The target is the large ribosomal subunit protein uL23 of Rickettsia rickettsii. The site spans its N-terminal loop, neighbouring strands and loops, part of a helix and the C-terminal tail.

Target sequence: MSAYKYYDLIRKPIITEKTTTLSEQNKYAFYVDKFAEKLTLKKAIEEIFKVKVKKVNILNVKGKKKRFKGIIGTQINRKKAIVTLEKDHNIDFAGGIK

Starting antibody Fv: VH: QVQLQESGPGLVKPSETLSLTCTVSGFSISDYIWHWVRQAPGKGLEWLGVIYSSGEIDYNTPFTSRLTISVDTSKNQFSLKLSSVTAADTAVYYCARSEDGYFEHWGQGTLVTVSS VL: EIVLTQSPDFQSVTPKEKVTITCRASQSVFKIFHWYQQKPDQSPKLLIKHVDELESGIPSRFSGSGSGTDFTLTINSLEAEDAATYYCQQSLFSLATFGQGTKLEIK

Co-folded model of the target and the binder:
């Protein structure tokens, strides 16, 4: 019905050494829409990945200033979410498949 | 009635900057998600980047160093600048609107040729 | 990057025949997968969204199926106006990618 309205909220998985460790704890990190809220993110994750979400933690991440040929640009000023799944649920990303 | 119209120079010299504008009518640009997509002659579609209704911008990885997308809400327009162009950047350039990741409205496209 | 690979690249087809075009994703895109038709000198036209949802105004002879990594577009009785190039597209995690295209011609 309106499940597909959530597809624009989840922007990118955050895959680093730190976040890979989180997946062992059933936690997954994402960059999300700047105006996203916990309830809508929970519903979006559940609908897109067909999993059950235990909780969502939201963090506001200031963009780093970056220098490109003498010009300073702001890169990432995005909202980050850490999603904890219920027991026996997981999300398999391309990185997990190698 | 929603309309997207690309405009800009059809000929650009190598090493210069390709600059295009998409004019949107029928909708407020700040309420939707907008994209640039291109297609080299006889080739497939290549997604370039997006500007979200939040004002956030993402670029396709190969273009992050050369591509700038911007928006002018007062003119209901969004724009593309691609620096340091070569013949490989010759293409039809489309602006498009998306909803839930699919492109339901496209401009008619404008051919930009990169040639000396 | 999620790569979409279509098959076949080209097909010459007789009217009234059933046509099947496949698209394989390099990783699961779940159901965030779409099909487009493009005729010469025209903009792409959305046919099917989210795997199997027919866009308004698209003839019912078009259908889509699949999930995860393997997707199929079916034209169930080809008509002359269906001669075009067809593209698959995914948009998992904001970044769109397209398949290389499948060109259909009428014999």
């Amino acid at each position: 019905m309106s499940a597909y309205k959530y597809y624009d909220l989840i922007r990118k998985p955050i895959i680093t050494e730190k976040t890979t460790t989180l997946s062992e704890q059933n936690k997954y990190a994402f960059y999300v829409d700047k105006f996203a809220e916990k309830l809508t993110l929970k519903k979006a994750i559940e609908e897109i990945f067909k999993v059950k979400v235990k909780k969502v933690n939201i963090l506001n991440v200031k963009g780093k200033k970056k220098r490109f040929k003498g010009i300073i640009g702001t890169q990432i000023n995005r909202k980050k979410a850490i999603v904890t799944l219920e027991k026996d649920h997981n999300i398999d990303f391309a990185g997990g498949i190698k | 009635q929603v309309q997207l119209q690309e405009s800009g120079p059809g000929l650009v010299k190598p090493s210069e900057t390709l600059s295009l504008t998409c004019t949107v009518s029928g909708f407020s640009i700040s309420d939707y998600i907008w994209h640039w997509v291109r297609q080299a002659p006889g080739k497939g579609l290549e997604w370039l980047g997006v500007i979200y209704s939040s004002g956030e911008i993402d670029y396709n990885t190969p273009f992050t160093s050369r591509l700038t997308i911007s928006v002018d809400t007062s003119k209901n327009q969004f724009s593309l600048k691609l620096s340091s162009v070569t013949a490989a950047d010759t293409a039809v350039y489309y602006c498009a609107r998306s909803e839930d990741g699919y492109f339901e409205h496209w401009g008619q496209g404008t051919l930009v040729t990169v040639s000396s | 990057e999620i790569v979409l690979t279509q098959s076949p690249d080209f097909q010459s087809v007789t009217p009234k025949e059933k046509v099947t075009i496949t698209c394989r994703a390099s990783q699961s895109v779940f159901k965030i997968f779409h099909w487009y038709q493009q005729k010469p000198d025209q903009s792409p036209k959305l046919l099917i969204k989210h795997v199997d949802e027919l866009e308004s105004g698209i003839p019912s002879r078009f259908s889509g199926s699949g999930s995860g990594t393997d997707f199929t577009l079916t034209i169930n009785s080809l008509e002359a106006e269906d001669a075009a190039t067809y593209y698959c597209q995914q948009s998992l995690f904001s970044l769109a990618t397209f398949g290389q295209g499948t060109k259909l011609e009428i014999k």

Residues are numbered sequentially along each chain. Nothing here has been assayed: every structure and every effect on binding is a model's prediction. Each step is compared with the reference, the best design so far, and its replacements share one verdict.

## Step 1: Acidic side chains

Is there any binding benefit from heavy-chain S54->D, E56->D and D100->N?

Prediction: Yes, a benefit, and this becomes the reference.

Heavy-chain D54 gains a salt bridge to target R11, while D56 bridges both R11 and R78. N100 keeps the packing on target Y4, K5 and Y7 but removes a negative charge beside D8. Better charge matching is the likely reason.

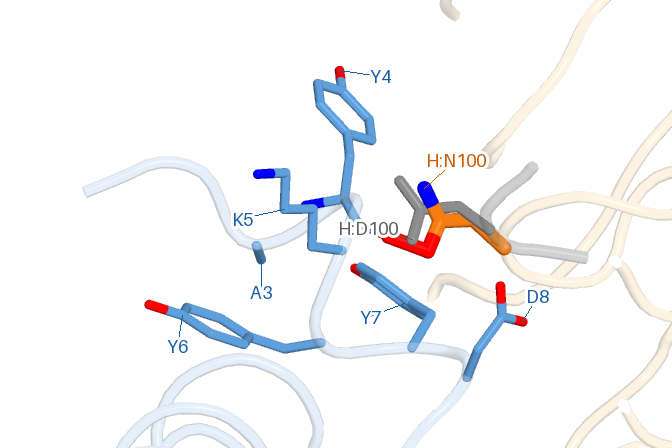
Heavy-chain D100->N by target Y4, K5, Y7 and D8, with the old side chain gray, the new orange and the target blue. Only one of the repeated predictions is pictured each time, with dashes for its possible hydrogen bonds; a bond that most other predictions lack is treated as absent in the text.

## Step 2: Larger polar groups

What is the net effect of heavy-chain S98->R and E99->Y with light-chain F30->Y?

Prediction: A slight gain in binding, and all three carry forward.

Heavy-chain 98 and 99 were scarcely engaged. Now the arginine pairs with target D8 and bonds to Y7's backbone, and the tyrosine rests on Y4. Light-chain Y30 stays against target F49 and adds a hydrogen bond to D92's backbone.

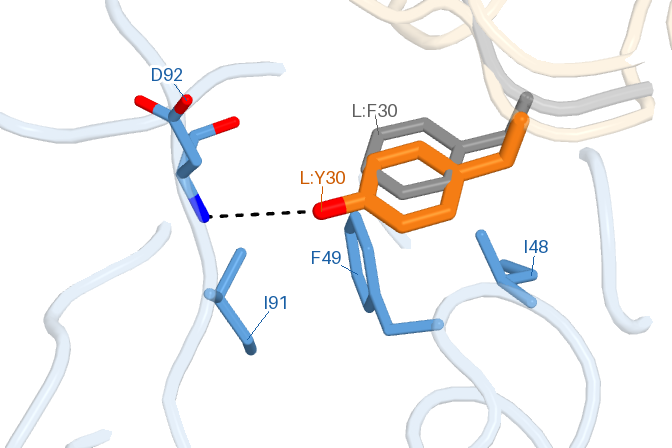
Light-chain F30->Y by target F49 and D92.

## Step 3: Glutamates in CDR-H2

How do heavy-chain G55->E and D56->E with light-chain F33->L affect binding?

Prediction: Neutral. The reference stays.

Heavy-chain E56 makes the same salt bridges to target R11 and R78, suggesting that charge matters more than length. Heavy-chain 55 still only grazes target I76, and light-chain 33 has no lasting contact either way.

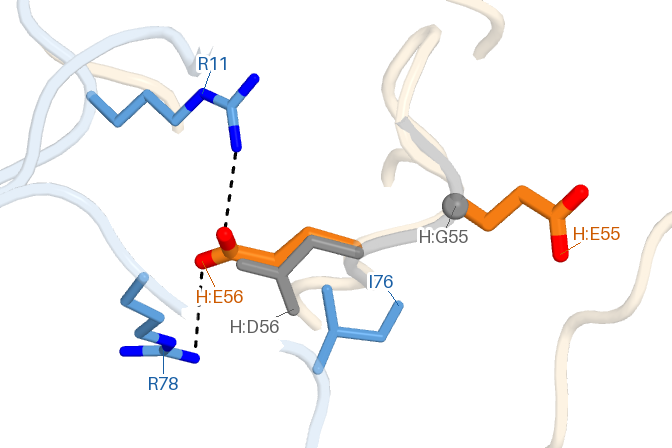
Heavy-chain D56->E and G55->E by target R11, I76 and R78.

## Step 4: Amides and rings

Do heavy-chain R98->N and N100->Y with light-chain Q27->W tend to improve or spoil binding?

Prediction: They tend to spoil it, and are dropped.

Heavy-chain 98 trades its salt bridge with target D8 for a hydrogen bond, and 100 loses its bond to target Y7's backbone. Light-chain W27 lies against target A94 and G95, apparently without compensating.

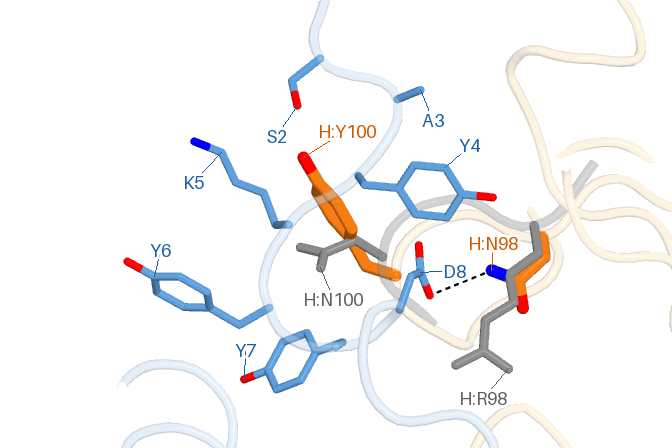
Heavy-chain N100->Y and R98->N by target Y4, Y7 and D8.

## Step 5: Methionines and a tryptophan

Do heavy-chain Y99->M and light-chain Y30->M and F93->W weaken or strengthen the grip?

Prediction: They weaken it. The reference holds.

Light-chain F93 nestles among target I10, R11, K12, P13, F30, F49 and F93. Tryptophan, perhaps too bulky, loses the first two, and the binder shifts. Light-chain M30 lacks the bond to target D92, while heavy-chain 99 moves from target Y4 to K5.

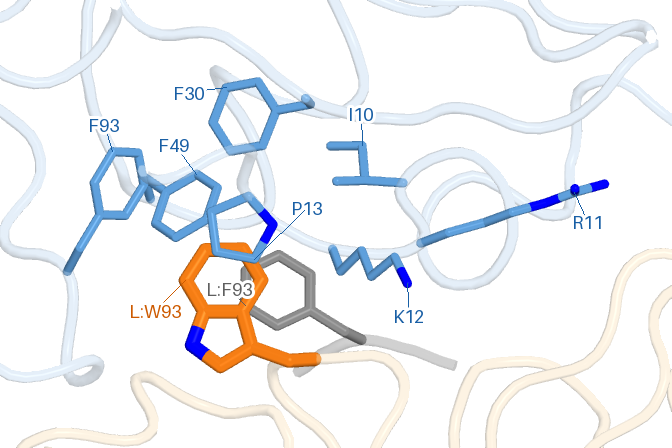
Light-chain F93->W by target P13, F30, F49 and F93.

## Step 6: Less polar side chains

Does binding benefit from heavy-chain R98->Y and N100->M with light-chain H50->M?

Prediction: No. The set is a liability and is discarded.

Both methionines still touch target Y7, but the heavy chain gives up two hydrogen bonds to that residue's backbone and the salt bridge to D8. The binder moves, and packing seems a poor substitute for these bonds.

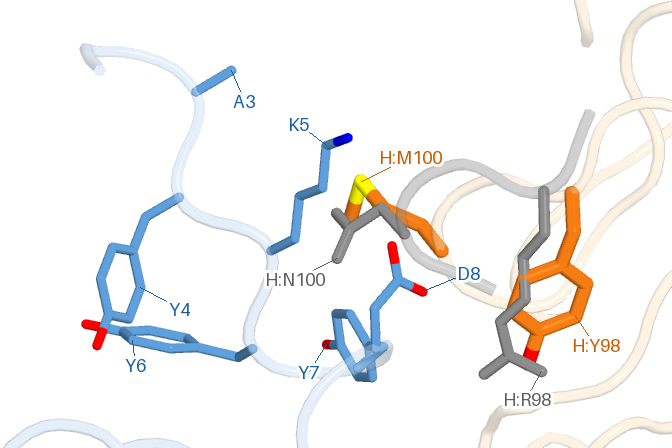
Heavy-chain N100->M and R98->Y by target Y7 and D8.

## Step 7: A serine and phenylalanines

What is the net effect of heavy-chain R98->S with light-chain Y30->F and I32->F?

Prediction: No net effect on binding, so nothing is kept.

Heavy-chain 98 lets go of target Y7 and D8, and light-chain 30 loses its bond to target D92. Light-chain F32 touches target Y7 and I48, as isoleucine does. Its ring may compensate, but the contacts do not explain the tie.

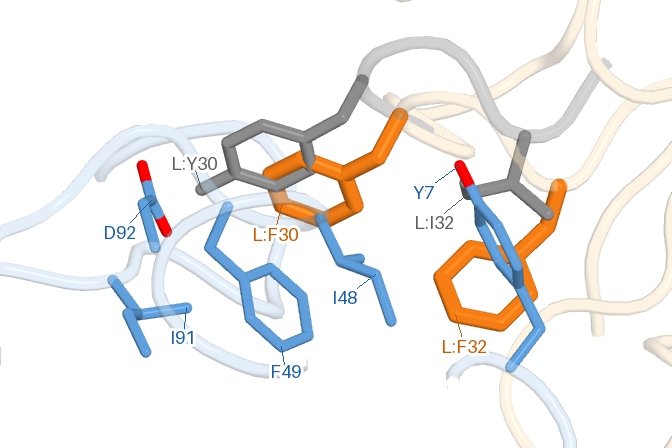
Light-chain Y30->F and I32->F by target Y7, I48, F49 and D92.

## Step 8: Aromatics and a proline

What do heavy-chain D54->Y and R98->P with light-chain Q27->F mean for binding?

Prediction: Negative. We keep the reference.

Heavy-chain Y54 hydrogen-bonds to target R11 in place of a salt bridge, and proline hardly reaches target D8. Losing both charge pairs probably outweighs light-chain F27's packing along the target's tail.

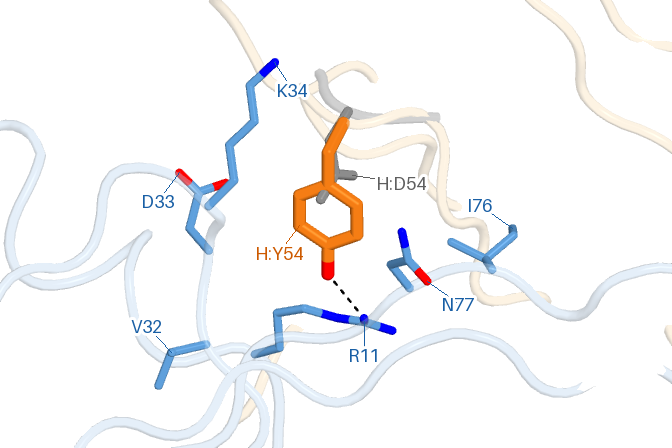
Heavy-chain D54->Y by target R11, D33 and K34.

## Step 9: Around target R11

Would heavy-chain Y52->W with light-chain Y30->L and S94->N improve or spoil binding?

Prediction: They spoil it, and are left behind.

Heavy-chain W52 still leans on target R11. However, light-chain N94 loses serine's side-chain bond to that arginine's backbone, and light-chain L30 loses the bond to target D92. The missing hydroxyls may account for the decline.

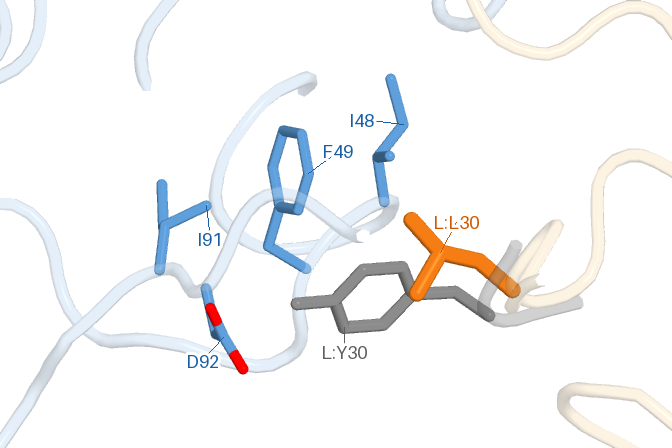
Light-chain Y30->L by target F49 and D92.

## Step 10: Revisiting starting residues

Is the grip weaker or stronger with heavy-chain D54->S, Y99->E and N100->D?

Prediction: Weaker. The reference stands.

Serine offers target R11 a hydrogen bond instead of a salt bridge, glutamate abandons the packing on target Y4, and aspartate again puts a like charge beside target D8. Each could contribute.

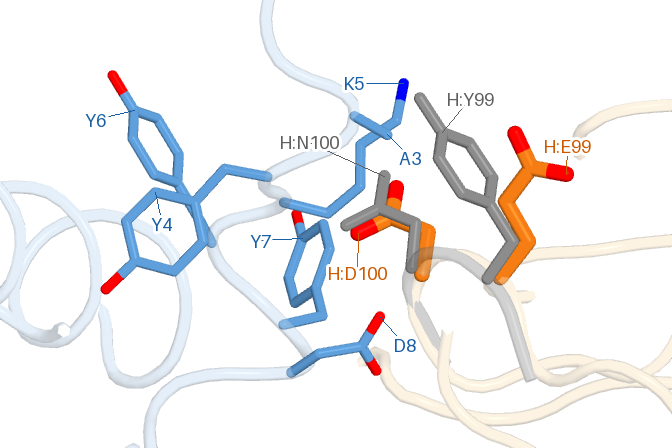
Heavy-chain N100->D and Y99->E by target Y4, K5 and D8.

## Step 11: Smaller polar residues

Any binding benefit from heavy-chain Y52->Q with light-chain Q27->S and F93->H?

Prediction: None. They are a large liability and are rejected.

Of phenylalanine's broad contacts, light-chain H93 retains only target P13, plausibly because a polar ring suits this greasy patch poorly. Heavy-chain Q52 still meets target R11 and light-chain S27 the tail, but salt bridges to target R11 and K12 disappear elsewhere.

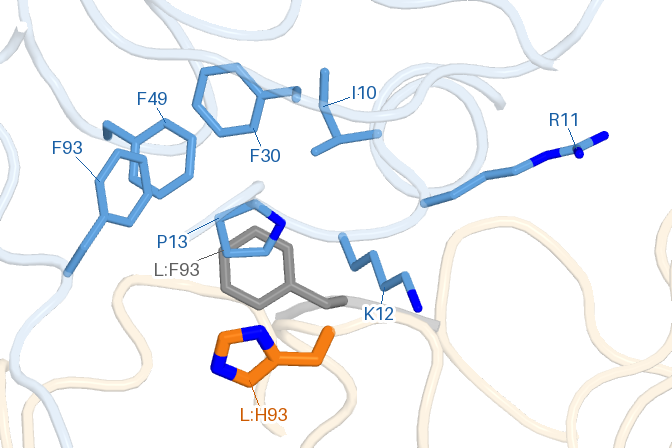
Light-chain F93->H by target P13, F30, F49 and F93.

## Step 12: A lysine in CDR-H2

What is the net result of heavy-chain D56->K and Y99->I with light-chain I32->Y?

Prediction: A large loss in binding. The reference remains.

Lysine replaces the salt bridges to target R11 and R78 with a positive charge near R11, a likely repulsion. Heavy-chain I99 leaves target Y4, and the binder shifts. Light-chain Y32 adds contacts with target Y4 and E47, evidently not enough.

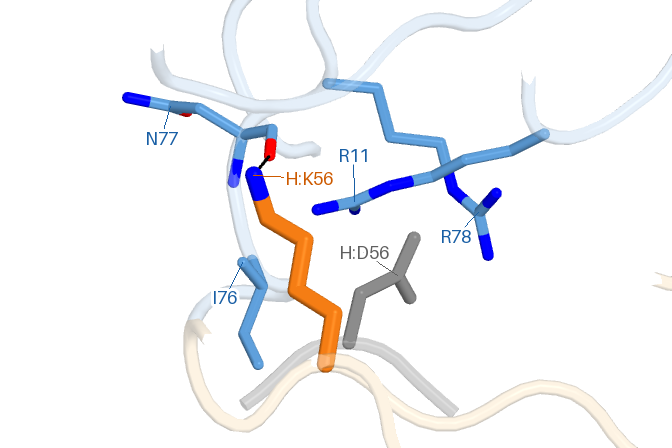
Heavy-chain D56->K by target R11, I76, N77 and R78.

## Step 13: Arginines in the heavy chain

What is the effect on binding of heavy-chain I33->R, Y52->W and D54->R?

Prediction: Negative. None is retained.

Heavy-chain R33 gains a salt bridge to target D8, but heavy-chain R98 loses its own as the binder repositions. The tryptophan adds packing on target D33. Heavy-chain R54 cannot pair with target R11 as aspartate does, a probable cost.

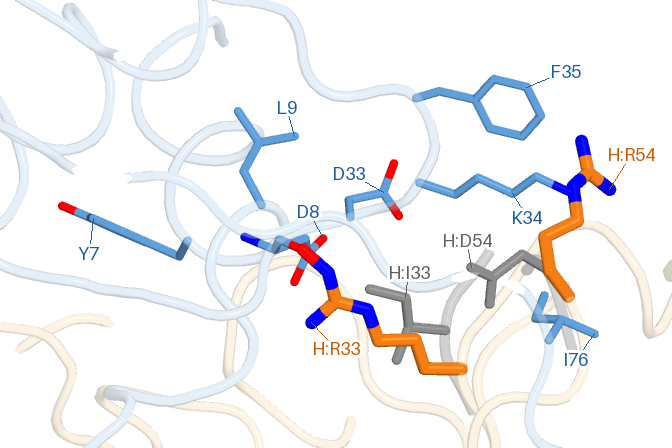
Heavy-chain D54->R and I33->R by target D8, K34, F35 and I76.

## Step 14: Near the target's termini

Do heavy-chain Y99->W and light-chain Q27->S and H50->V improve or spoil binding?

Prediction: They seem to do neither, so the reference stays.

Heavy-chain W99 spreads from target Y4 onto A3 and K5, while light-chain S27 largely releases the tail. Light-chain V50 touches target Y7, like histidine. Gains and losses may cancel.

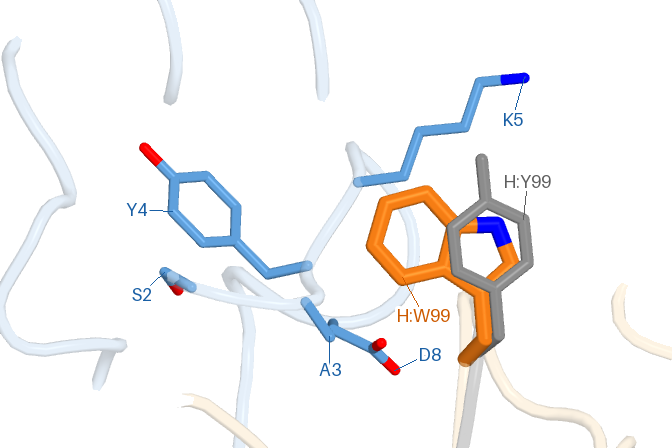
Heavy-chain Y99->W by target A3, Y4 and K5.

## Step 15: Similar sizes

Do heavy-chain D31->S and Y52->F with light-chain K31->R weaken or strengthen the grip?

Prediction: They strengthen it slightly, giving a new reference.

Heavy-chain F52 lies against target R11 without tyrosine's hydroxyl. Heavy-chain 31, previously unengaged, just brushes target A3, and light-chain 31 still makes no stable contact. The contacts offer no clear explanation.

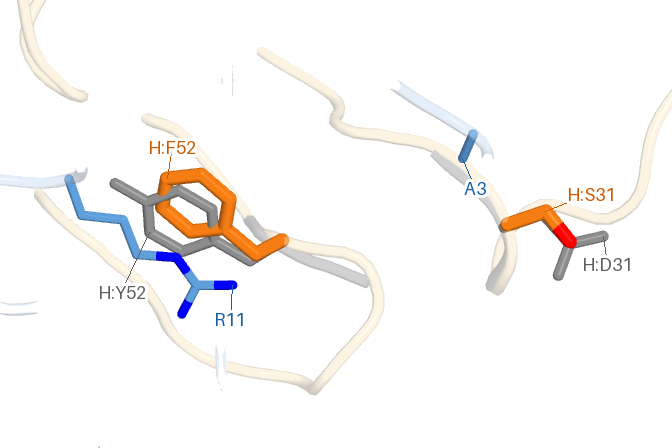
Heavy-chain Y52->F and D31->S by target R11 and A3.

## Step 16: Earlier heavy-chain residues

Is there a binding benefit from heavy-chain F52->Y, D54->S and N100->D?

Prediction: None. They are a major liability and are set aside.

Either ring packs against target R11, but serine forfeits the salt bridge there, and aspartate faces target D8. Heavy-chain D56 also loses its bridge to target R78. As in step 10, poorer charge matching looks responsible.

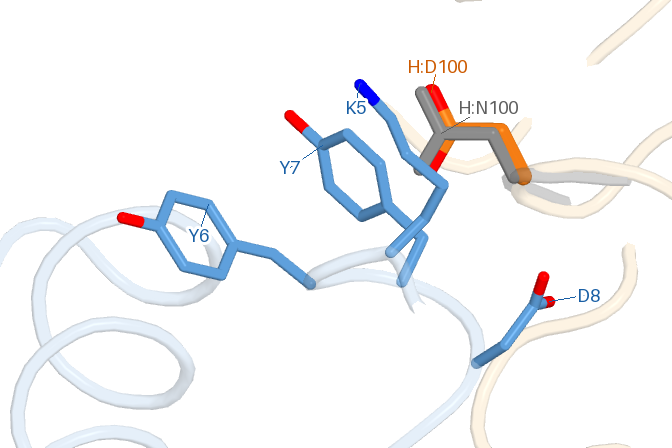
Heavy-chain N100->D by target K5, Y7 and D8.

## Step 17: A glycine in CDR-L3

What is the net effect of heavy-chain Y32->N and D56->E with light-chain F93->G?

Prediction: A net loss in binding. The reference is unchanged.

Heavy-chain N32 leaves target A3, while heavy-chain E56 preserves both salt bridges. Glycine vacates the patch around target P13, F30 and F49. It is the likeliest cause, since it has no side chain to cover that hydrophobic surface.

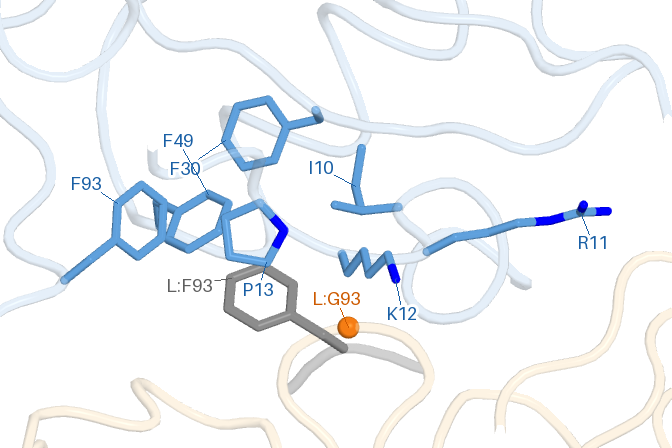
Light-chain F93->G by target P13, F30, F49 and F93.

## Step 18: Hydroxyls and an amide

How do heavy-chain D54->Y and R98->N with light-chain Y30->F affect binding?

Prediction: Negative. They go no further.

These positions surrender salt bridges to target R11 and D8 and the hydrogen bond to D92. The binder settles differently, with heavy-chain Y54 against target D33, K34 and F35, which apparently cannot repay the losses.

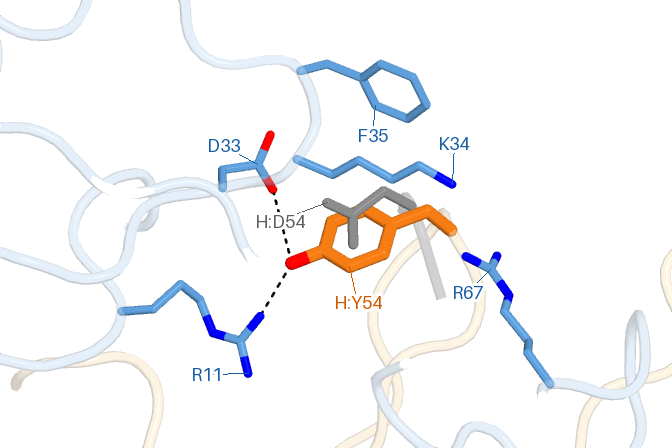
Heavy-chain D54->Y by target R11, D33, K34 and F35.

## Step 19: Tyrosines and a serine

Do heavy-chain Y32->N and Y99->D with light-chain S94->T tend to improve or spoil binding?

Prediction: Seemingly neither, and the reference holds.

Light-chain T94 keeps a hydroxyl and serine's bonds to target R11. Heavy-chain N32 loses target A3. Heavy-chain D99 exchanges packing for a salt bridge to target K5, perhaps offset by its nearness to D8.

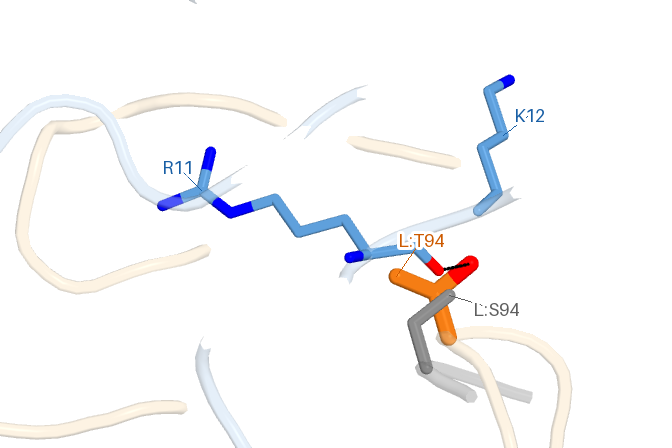
Light-chain S94->T by target R11 and K12.

## What this target wants

The best design comes from step 15. It carries heavy-chain D31->S, Y52->F, S54->D, E56->D, S98->R, E99->Y and D100->N, plus light-chain F30->Y and K31->R. It is predicted to bind far better than the start, with moderate confidence in the modelled interface.

Final sequence: VH: QVQLQESGPGLVKPSETLSLTCTVSGFSISSYIWHWVRQAPGKGLEWLGVIFSDGDIDYNTPFTSRLTISVDTSKNQFSLKLSSVTAADTAVYYCARRYNGYFEHWGQGTLVTVSS VL: EIVLTQSPDFQSVTPKEKVTITCRASQSVYRIFHWYQQKPDQSPKLLIKHVDELESGIPSRFSGSGSGTDFTLTINSLEAEDAATYYCQQSLFSLATFGQGTKLEIK

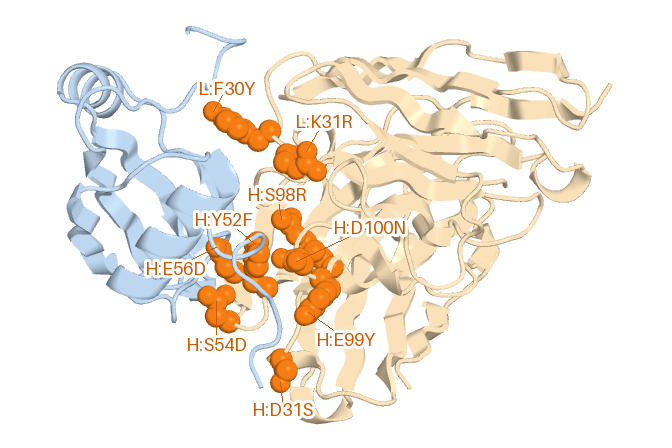
The final complex, with the target pale blue, the binder pale orange and side chains that differ from the start as orange spheres.

No replacement is tested alone, so the lessons are inferences. The predictions favor acidic side chains at heavy-chain 54 and 56, facing target R11 and R78, with phenylalanine at heavy-chain 52 against R11. Beside target Y7 and D8, they favor a neutral asparagine at heavy-chain 100. Arginine suits heavy-chain 98, although one serine variant ties, and heavy-chain 99 tolerates tyrosine, tryptophan or aspartate.

On the light chain, they favor phenylalanine at 93 for the hydrophobic patch, a small hydroxyl residue at 94 for target R11's backbone, and an aromatic ring at 30 against target F49. They disfavor positive charge at heavy-chain 54 or 56, aspartate at heavy-chain 100, and a bulkier, more polar or absent side chain at light-chain 93.